# Recognition of a DUF4362 protein by a helical minibinder

The target was a DUF4362 domain-containing protein from Bacillales, possibly a single domain of it.

Target sequence: MKKYYVAILICIFFISGCQQNQVTPKITYVSGSVQEDYQPSPEDIVNKHGDITNLETFQIFKDNIDHGESDEIRIVTYTEEGDPMIHELLYDGKLIHSTEDTTRDHFGSGSINSISCESLEAEDKAERTDYYLSGCTNQSNGPLVLVIWK

Starting binder, 63 residues: DEAFKKMLKKIKKIVFYRKLRIYRIIQQAQNGGNYSKAIKQIIRVLIGLIFEVIEVIFEYLQQ

Structure prediction before any mutation:
């Protein structure tokens, strides 16, 4: 009984939700904001919705900041649509310089945004740890950098 | 039961990244001023969320 009820609901949502899977405006959006593809370097941290390559490089960066040692990383995060967003973090021994390049995001507005922040913070939760920048220019809480699931 | 917990964990992760995507779209629209594009993309993200959650629930029910 329970399984058949959920199956009926799934059918209703499928019928009403998504009959059109080829949308011409999607192609238009891609053409208007496309940069060339980005191929991650071997040292890049790659984040595919929580599947992280080179996580140890990120952990070393966090440790270097905690000990006042300069370091630099690049995090390549893929959108739901498969486009790369490039986030470069440079710790100069005092401030973390953050540059987020979303110009390859075909489904967003695309921009290059730079801010400087005082710290990289971790918020530990039951099922994940959220890493974010803090003490940033013009804002107390900066962007989310990386989410590590437990 | 373990299958149900696995399904819930999967759905929770899906919802998290869809909310994060919507947040980023809104932030870009506020900075760039293109609300018409943002509304279209938010609707697309929400439709995708519904479909993805239904697929996970259907997978669980087929066990």
């Amino acid at each position: 009984m329970k399984k058949y009820y959920v199956a009926i609901l799934i059918c209703i949502f499928f019928i009403s939700g998504c009959q059109q899977n080829q949308v011409t405006p999607k192609i238009t959006y891609v053409s208007g904001s496309v940069q060339e593809d980005y191929q991650p370097s071997p040292e890049d941290i790659v984040n595919k919705h929580g599947d992280i390559t080179n996580l140890e490089t990120f952990q070393i960066f966090k440790d270097n900041i905690d000990h006042g040692e300069s370091d630099e990383i690049r995090i390549v995060t893929y959108t739901e649509e498969g486009d790369p967003m490039i986030h470069e973090l440079l710790y100069d021994g005092k401030l973390i310089h953050s540059t987020e390049d979303t110009t390859r995001d075909h489904f967003g507005s695309g921009s290059i945004n730079s801010i400087s922040c005082e710290s990289l913070e971790a918020e530990d939760k039951a099922e994940r740890t959220d890493y974010y920048l803090s003490g940033c220019t013009n804002q107390s809480n900066g962007p989310l950098v990386l989410v590590i699931w437990k | 039961d373990e299958a149900f917990k696995k399904m819930l964990k999967k759905i929770k992760k899906i919802v998290f990244y869809r909310k994060l995507r919507i947040y980023r779209i809104i932030q870009q629209a506020q900075n760039g001023g293109n609300y018409s594009k943002a509304i279209k993309q938010i609707i697309r993200v929400l439709i995708g969320l519904i479909f993805e959650v239904i697929e996970v629930i259907f997978e669980y029910l087929q066990q």

The target site combined strand residues, including Thr79, Arg128, Val147 and Trp149, with loops bearing His49, Glu80, Glu81 and the stretch from Asp105 to Ser111. All complexes were computer models, and all outcomes were predictions drawn from them rather than measurements. Below, replaced residues belong to the binder and their contact partners to the target.

## 1. p.Phe16Asp and p.Tyr17Asn

In binder helix 1, Phe16 lay against Arg128, Val147 and Trp149, while Tyr17 touched His49 and Trp149 and hydrogen-bonded to Trp149 and the Gly50 backbone. Relative to the start, the replacements were predicted to strongly disfavor complex formation. No reliable pose emerged, plausibly because small polar groups could not cover this largely nonpolar patch.

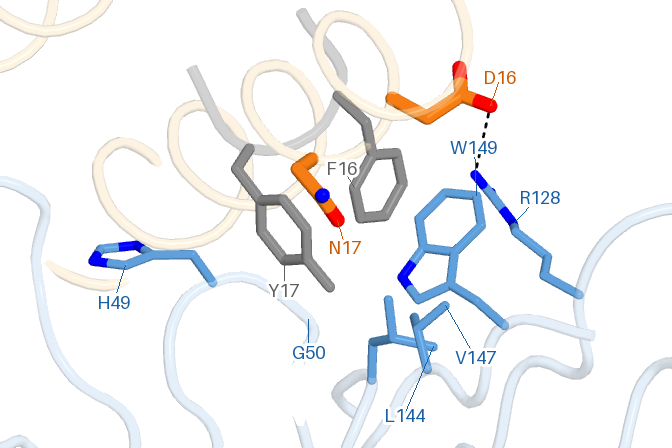
Replacements p.Phe16Asp and p.Tyr17Asn, with old side chains gray, new ones orange, and target residues including His49 and Trp149 blue. Each close-up shows one of several predicted models, with close polar atoms joined by dashes; a bond that most other predictions lack is treated as absent in the text.

## 2. p.Lys13Gln and p.Glu52Asp

Binder Lys13 rested on Trp149, and Glu52, in helix 2, sat near the like-charged Glu80. The modelled binder ended up binding about as well as before. Gln13 kept the ring contact, and Asp52 presumably kept the repulsion.

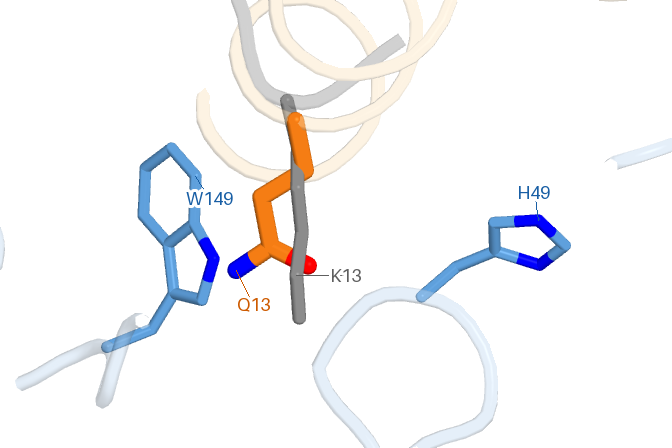
Replacement p.Lys13Gln beside target His49 and Trp149.

## 3. p.Lys12Glu and p.Ile54Leu

Binder Lys12 grazed Glu127, and Ile54 had no lasting partner. The replacements made the binder bind no differently in the prediction. Glu12 met Glu127 despite their like charges, and binder Arg18 stopped resting against Glu80. Charge at position 12 apparently mattered little here.

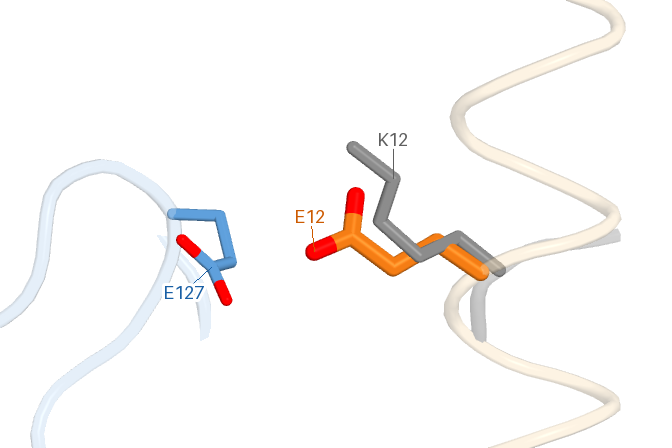
Replacement p.Lys12Glu beside target Glu127.

## 4. p.Gln41Asn and p.Ile54Lys

In helix 2, Gln41 leaned on target Phe107, while Ile54 lay outside the interface. Predicted binding persisted essentially unchanged. Asn41 added a hydrogen bond to the Phe107 backbone, and binder Arg21 gained contact with Glu80. The new bond may merely have replaced one to water.

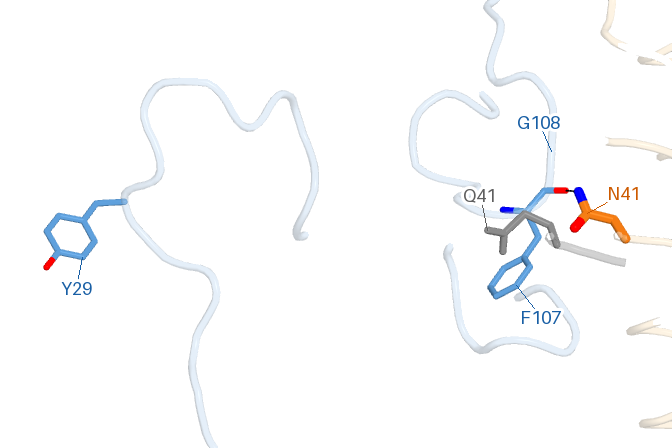
Replacement p.Gln41Asn beside target Phe107 and Gly108.

## 5. p.Phe16Met and p.Ile54Val

Binder Phe16 covered Arg128, Val147 and Trp149, whereas Ile54 made no steady contact. The calculation suggested much poorer binding, with no dependable pose. Since position 54 had tolerated other replacements, the likelier cause was exchanging a flat ring for flexible methionine.

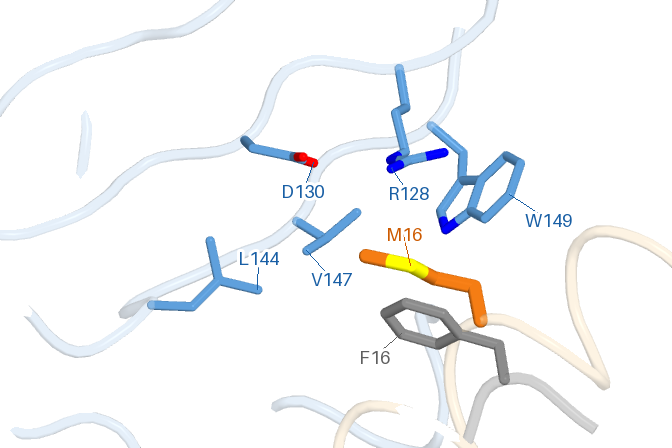
Replacement p.Phe16Met beside target Arg128, Val147 and Trp149.

## 6. p.Gln41Asn and p.Phe58Leu

Binder Gln41 touched Phe107, and Phe58 had no regular partner. In the model, the pair seemed to leave complex formation unaffected. Asn41 traded its close fit against Phe107 for a backbone hydrogen bond, perhaps an even exchange, and binder Arg21 again reached Glu80.

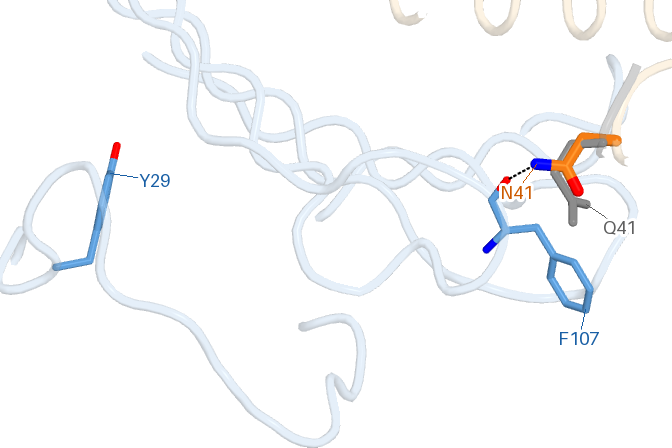
Replacement p.Gln41Asn beside target Tyr29 and Phe107.

## 7. p.Phe16Gln and p.Arg21Lys

Binder Phe16 occupied the Trp149 patch, while Arg21 touched Thr79 and formed salt bridges with Glu81 and Asp105. Predicted binding ended up far worse, and no convincing pose was found. Losing the aromatic ring, arginine's broad guanidinium group, or both could have been responsible.

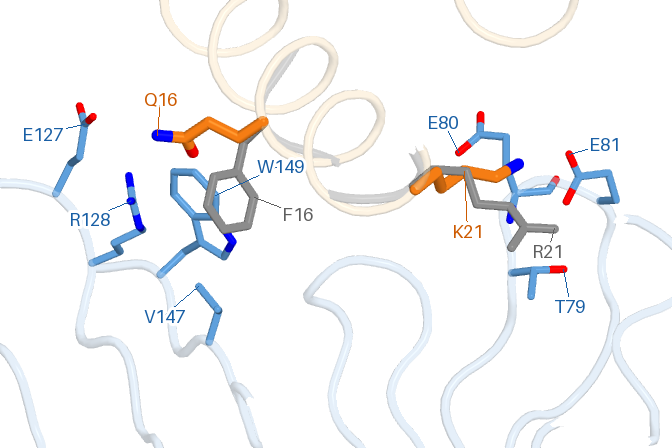
Replacements p.Phe16Gln and p.Arg21Lys, overlaid on the earlier pose, with target Glu81 and Trp149.

## 8. p.Arg18Glu and p.Arg44Ser

Binder Arg18 paired with Glu80, and Arg44 paired with Glu81 while touching Phe107. The replacements made the modelled binder bind far worse. Both salt bridges vanished and the pose shifted, bringing binder Glu52 near both glutamates. A more negative surface probably suited this acidic loop poorly.

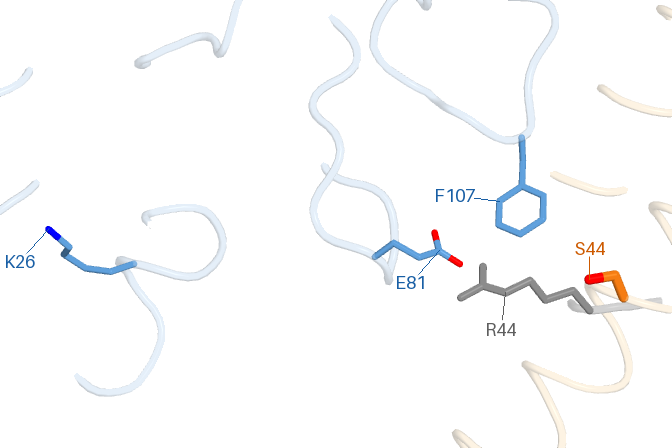
Replacement p.Arg44Ser beside target Glu81 and Phe107.

## 9. p.Val15Ile and p.Gln28Glu

In helix 1, Val15 had no steady partner, and Gln28 hydrogen-bonded to the target's Ser109 backbone. Relative to the starting design, still the best so far, predicted binding improved, and both replacements were carried forward.

Glu28 kept the bond and settled against Ser109, while binder Arg21 gained a salt bridge with Glu80. A carboxylate may have accepted the loop's hydrogen bond better, although an indirect contribution from Ile15, still out of contact, remained possible.

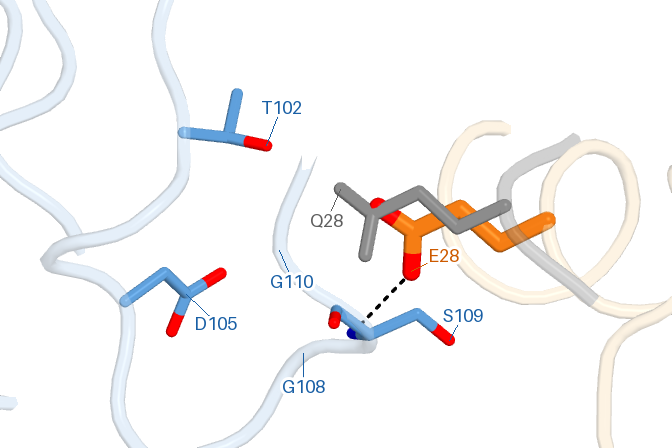
Replacement p.Gln28Glu beside target Thr102, Ser109 and Gly110.

## 10. p.Lys13Asn and p.Arg21Ala

Binder Lys13 lay on Trp149, and Arg21 now bridged Glu80, Glu81 and Asp105. Modelling suggested far poorer binding than for the best design so far and yielded no trustworthy pose. Alanine could not pair with the acidic cluster, which was probably the larger loss.

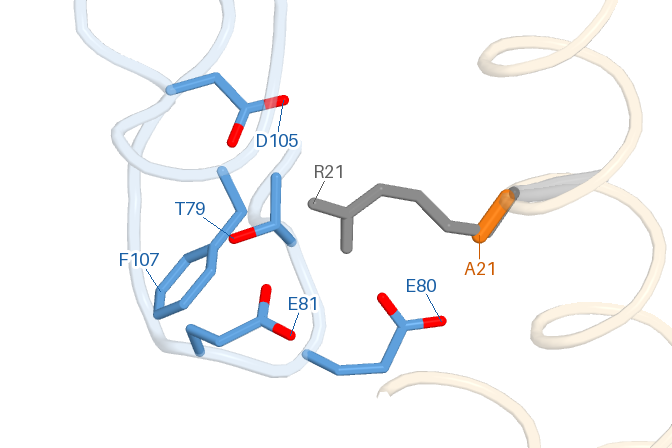
Replacement p.Arg21Ala, overlaid on the earlier pose, with target Glu80, Glu81 and Asp105.

## 11. p.Leu20Val and p.Arg21Lys

Binder Leu20 met Leu144, and Arg21 engaged Thr79 and the acidic cluster. The replacements were predicted to disfavor complex formation sharply. Val20 scarcely reached Leu144, and Lys21 retained only Asp105. Binder Lys37 lost its bond to Gly108, though Gln41 gained one to target Phe107. Shorter reach at either replaced position could have explained the result.

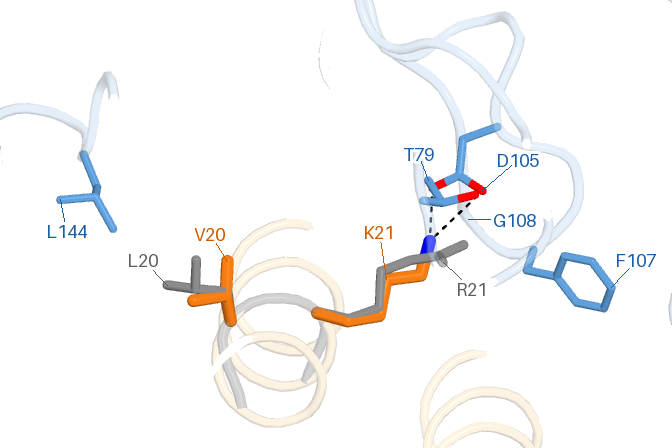
Replacements p.Leu20Val and p.Arg21Lys with target Asp105 and Leu144, the old binder overlaid on the new pose.

## 12. p.Lys12Asp and p.Arg18Met

Binder Lys12 and Arg18 only brushed Glu127 and Glu80, respectively. The binder ended up with far worse predicted binding. Asp12 lost contact, Met18 still brushed Glu80, and the pose shifted, separating binder Arg44 from Glu81. Such faint original contacts hardly explained the drop, though reduced positive charge might have.

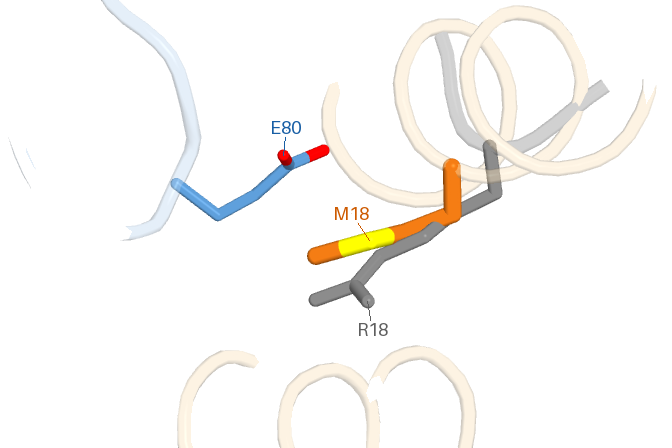
Replacement p.Arg18Met beside target Glu80.

## 13. p.Lys12Arg and p.Phe16Tyr

Binder Lys12 skimmed Glu127, and Phe16 sat on Arg128, Val147 and Trp149. The pair made the binder bind worse in the model. Yet Arg12 gained a salt bridge with Glu127 and Tyr16 kept the ring's partners, so the contacts gave no explanation. Burying the added hydroxyl may have been costly.

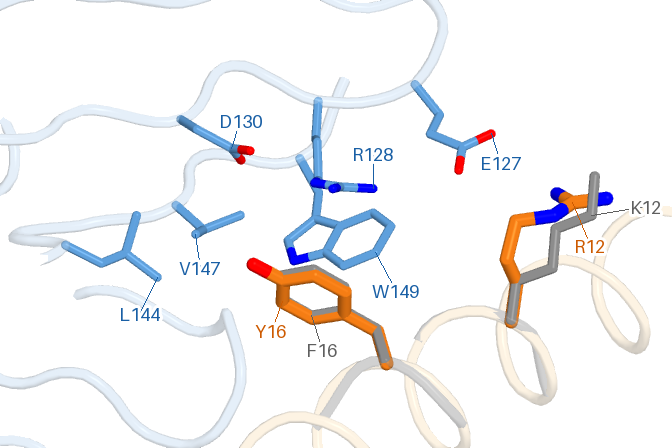
Replacements p.Lys12Arg and p.Phe16Tyr with target Glu127 and Val147, the old binder overlaid on the new pose.

## 14. p.Tyr17Phe and p.Arg44Thr

Binder Tyr17 hydrogen-bonded to Gly50 and Trp149, while Arg44 engaged Glu81 and Phe107. Relative to the best design so far, computed binding deteriorated greatly. The pose moved, and both new residues kept their nonpolar contacts but lost the polar ones. Either the missing hydroxyl or the missing charge could have mattered.

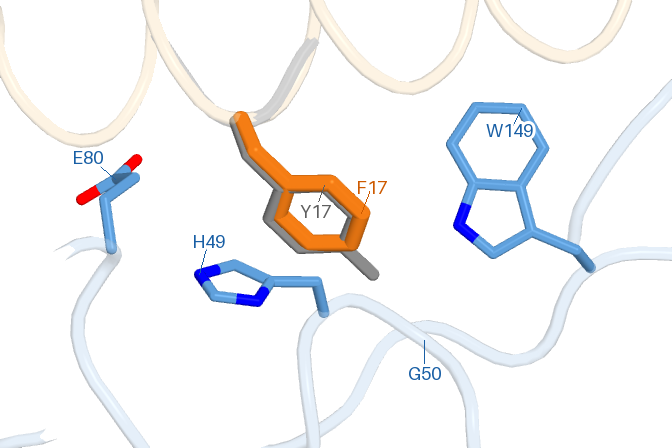
Replacement p.Tyr17Phe with target Gly50 and Trp149, the old binder overlaid on the new pose.

## 15. p.Lys13Ile and p.Gln41Asp

Binder Lys13 contacted Trp149, and Gln41 contacted Phe107. The calculation suggested better binding, and both replacements were carried forward.

Both contacts survived, and Asp41 added a hydrogen bond to the Gly108 backbone. Binder Lys9, Arg21 and Arg24 gained contacts with Lys150, Phe107 and Thr102, respectively, while binder Arg24 and Arg44 lost their salt bridges. Isoleucine plausibly suited the indole ring, and aspartate the loop backbone, but their contributions were not separated.

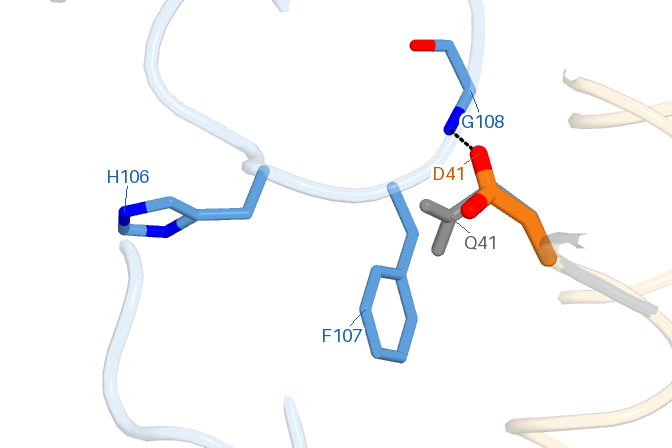
Replacement p.Gln41Asp with target Phe107 and Gly108, the old binder overlaid on the new pose.

## 16. p.Asp41Asn and p.Phe51Lys

Binder Asp41 held Phe107 and Gly108, whereas Phe51 had no stable target contact. Relative to the new best design, the pair seemed to disfavor modelled complex formation. Asn41 bonded to the backbone of Phe107 instead of Gly108, and the pose shifted, costing binder Arg21, Ile25 and Glu28 contacts with that loop. The carboxylate may have aligned the binder, or Lys51 may have disturbed its helices.

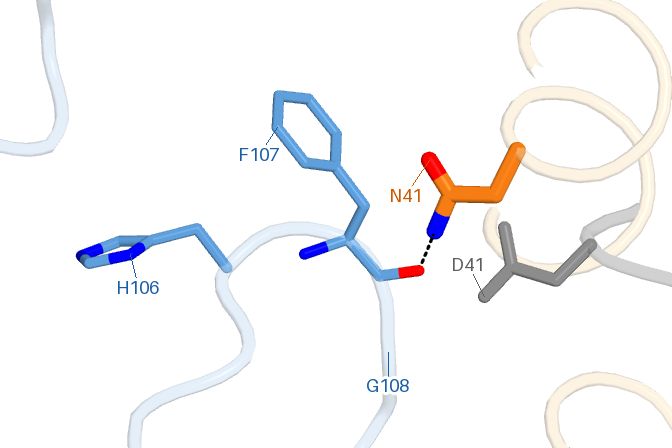
Replacement p.Asp41Asn beside target Phe107 and Gly108.

## 17. p.Phe16His and p.Tyr17Asn

Binder Phe16 and Tyr17 together covered His49, Gly50, Arg128, Val147 and Trp149. The binder ended up binding worse in the prediction. His16 lost Arg128, Asn17 kept only a new bond to the His49 backbone, and binder Arg18 lost its salt bridge. The smaller, more polar pair probably covered the patch less well.

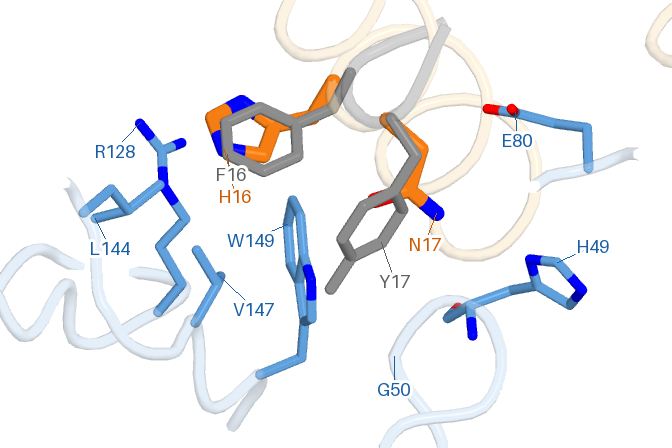
Replacements p.Phe16His and p.Tyr17Asn beside target His49, Arg128 and Trp149.

## 18. p.Phe16His and p.Arg21Gln

Binder Phe16 lay on the Trp149 patch, and Arg21 joined Thr79, Phe107 and the acidic cluster. The replacements made predicted binding far worse, leaving no credible pose. Since His16 had allowed a pose in the preceding variant, the lost charge at position 21 probably deepened the damage.

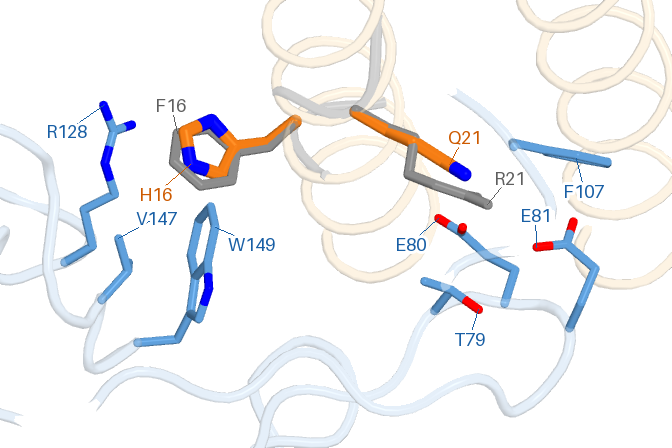
Replacements p.Phe16His and p.Arg21Gln, overlaid on the earlier pose, with target Glu80, Glu81 and Trp149.

## 19. p.Lys12Leu and p.Phe16His

Binder Lys12 now formed a salt bridge with Glu127, and Phe16 still met Arg128, Val147 and Trp149. Relative to the best design so far, predicted binding deteriorated. In a shifted pose, Leu12 touched Glu127 and Trp149, while His16 retained only Trp149. Leucine apparently could not offset the lost ion pair and reduced ring contact.

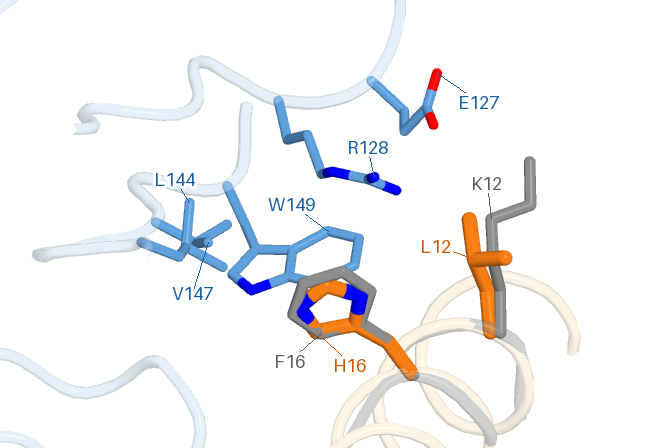
Replacements p.Lys12Leu and p.Phe16His with target Glu127 and Trp149, the old binder overlaid on the new pose.

## The resulting design and the target's preferences

The best design overall was variant 15, carrying p.Lys13Ile, p.Val15Ile, p.Gln28Glu and p.Gln41Asp. Its predicted binding was far better than the start's, and its interface was modelled with confidence.

Final sequence: DEAFKKMLKKIKIIIFYRKLRIYRIIQEAQNGGNYSKAIKDIIRVLIGLIFEVIEVIFEYLQQ

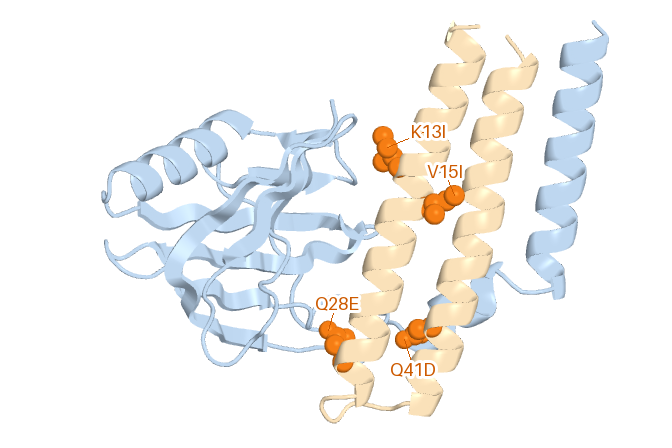
The final complex, with the target pale blue, the binder pale orange and side chains differing from the start as orange spheres.

In binder helix 1, the predictions favored phenylalanine at 16 against target Arg128, Val147 and Trp149, tyrosine at 17 bonding to Gly50 and Trp149, and leucine at 20 reaching Leu144. They also favored arginine at 21 among target Glu80, Glu81 and Asp105, with further arginines retained at 18 and 44. The gains came with carboxylates at 28 and 41 bonding to the target backbone from Gly108 to Gly110, accompanied by isoleucines at 13, on Trp149, and at 15, outside the interface.

Binder position 54 tolerated both leucine and lysine. By contrast, the predictions argued against replacing binder Phe16, even with another ring, removing the Tyr17 hydroxyl, shortening Leu20 or Arg21, or withdrawing positive charge from the target's acidic loop. Because every variant carried paired replacements, these preferences for single positions remained inferences.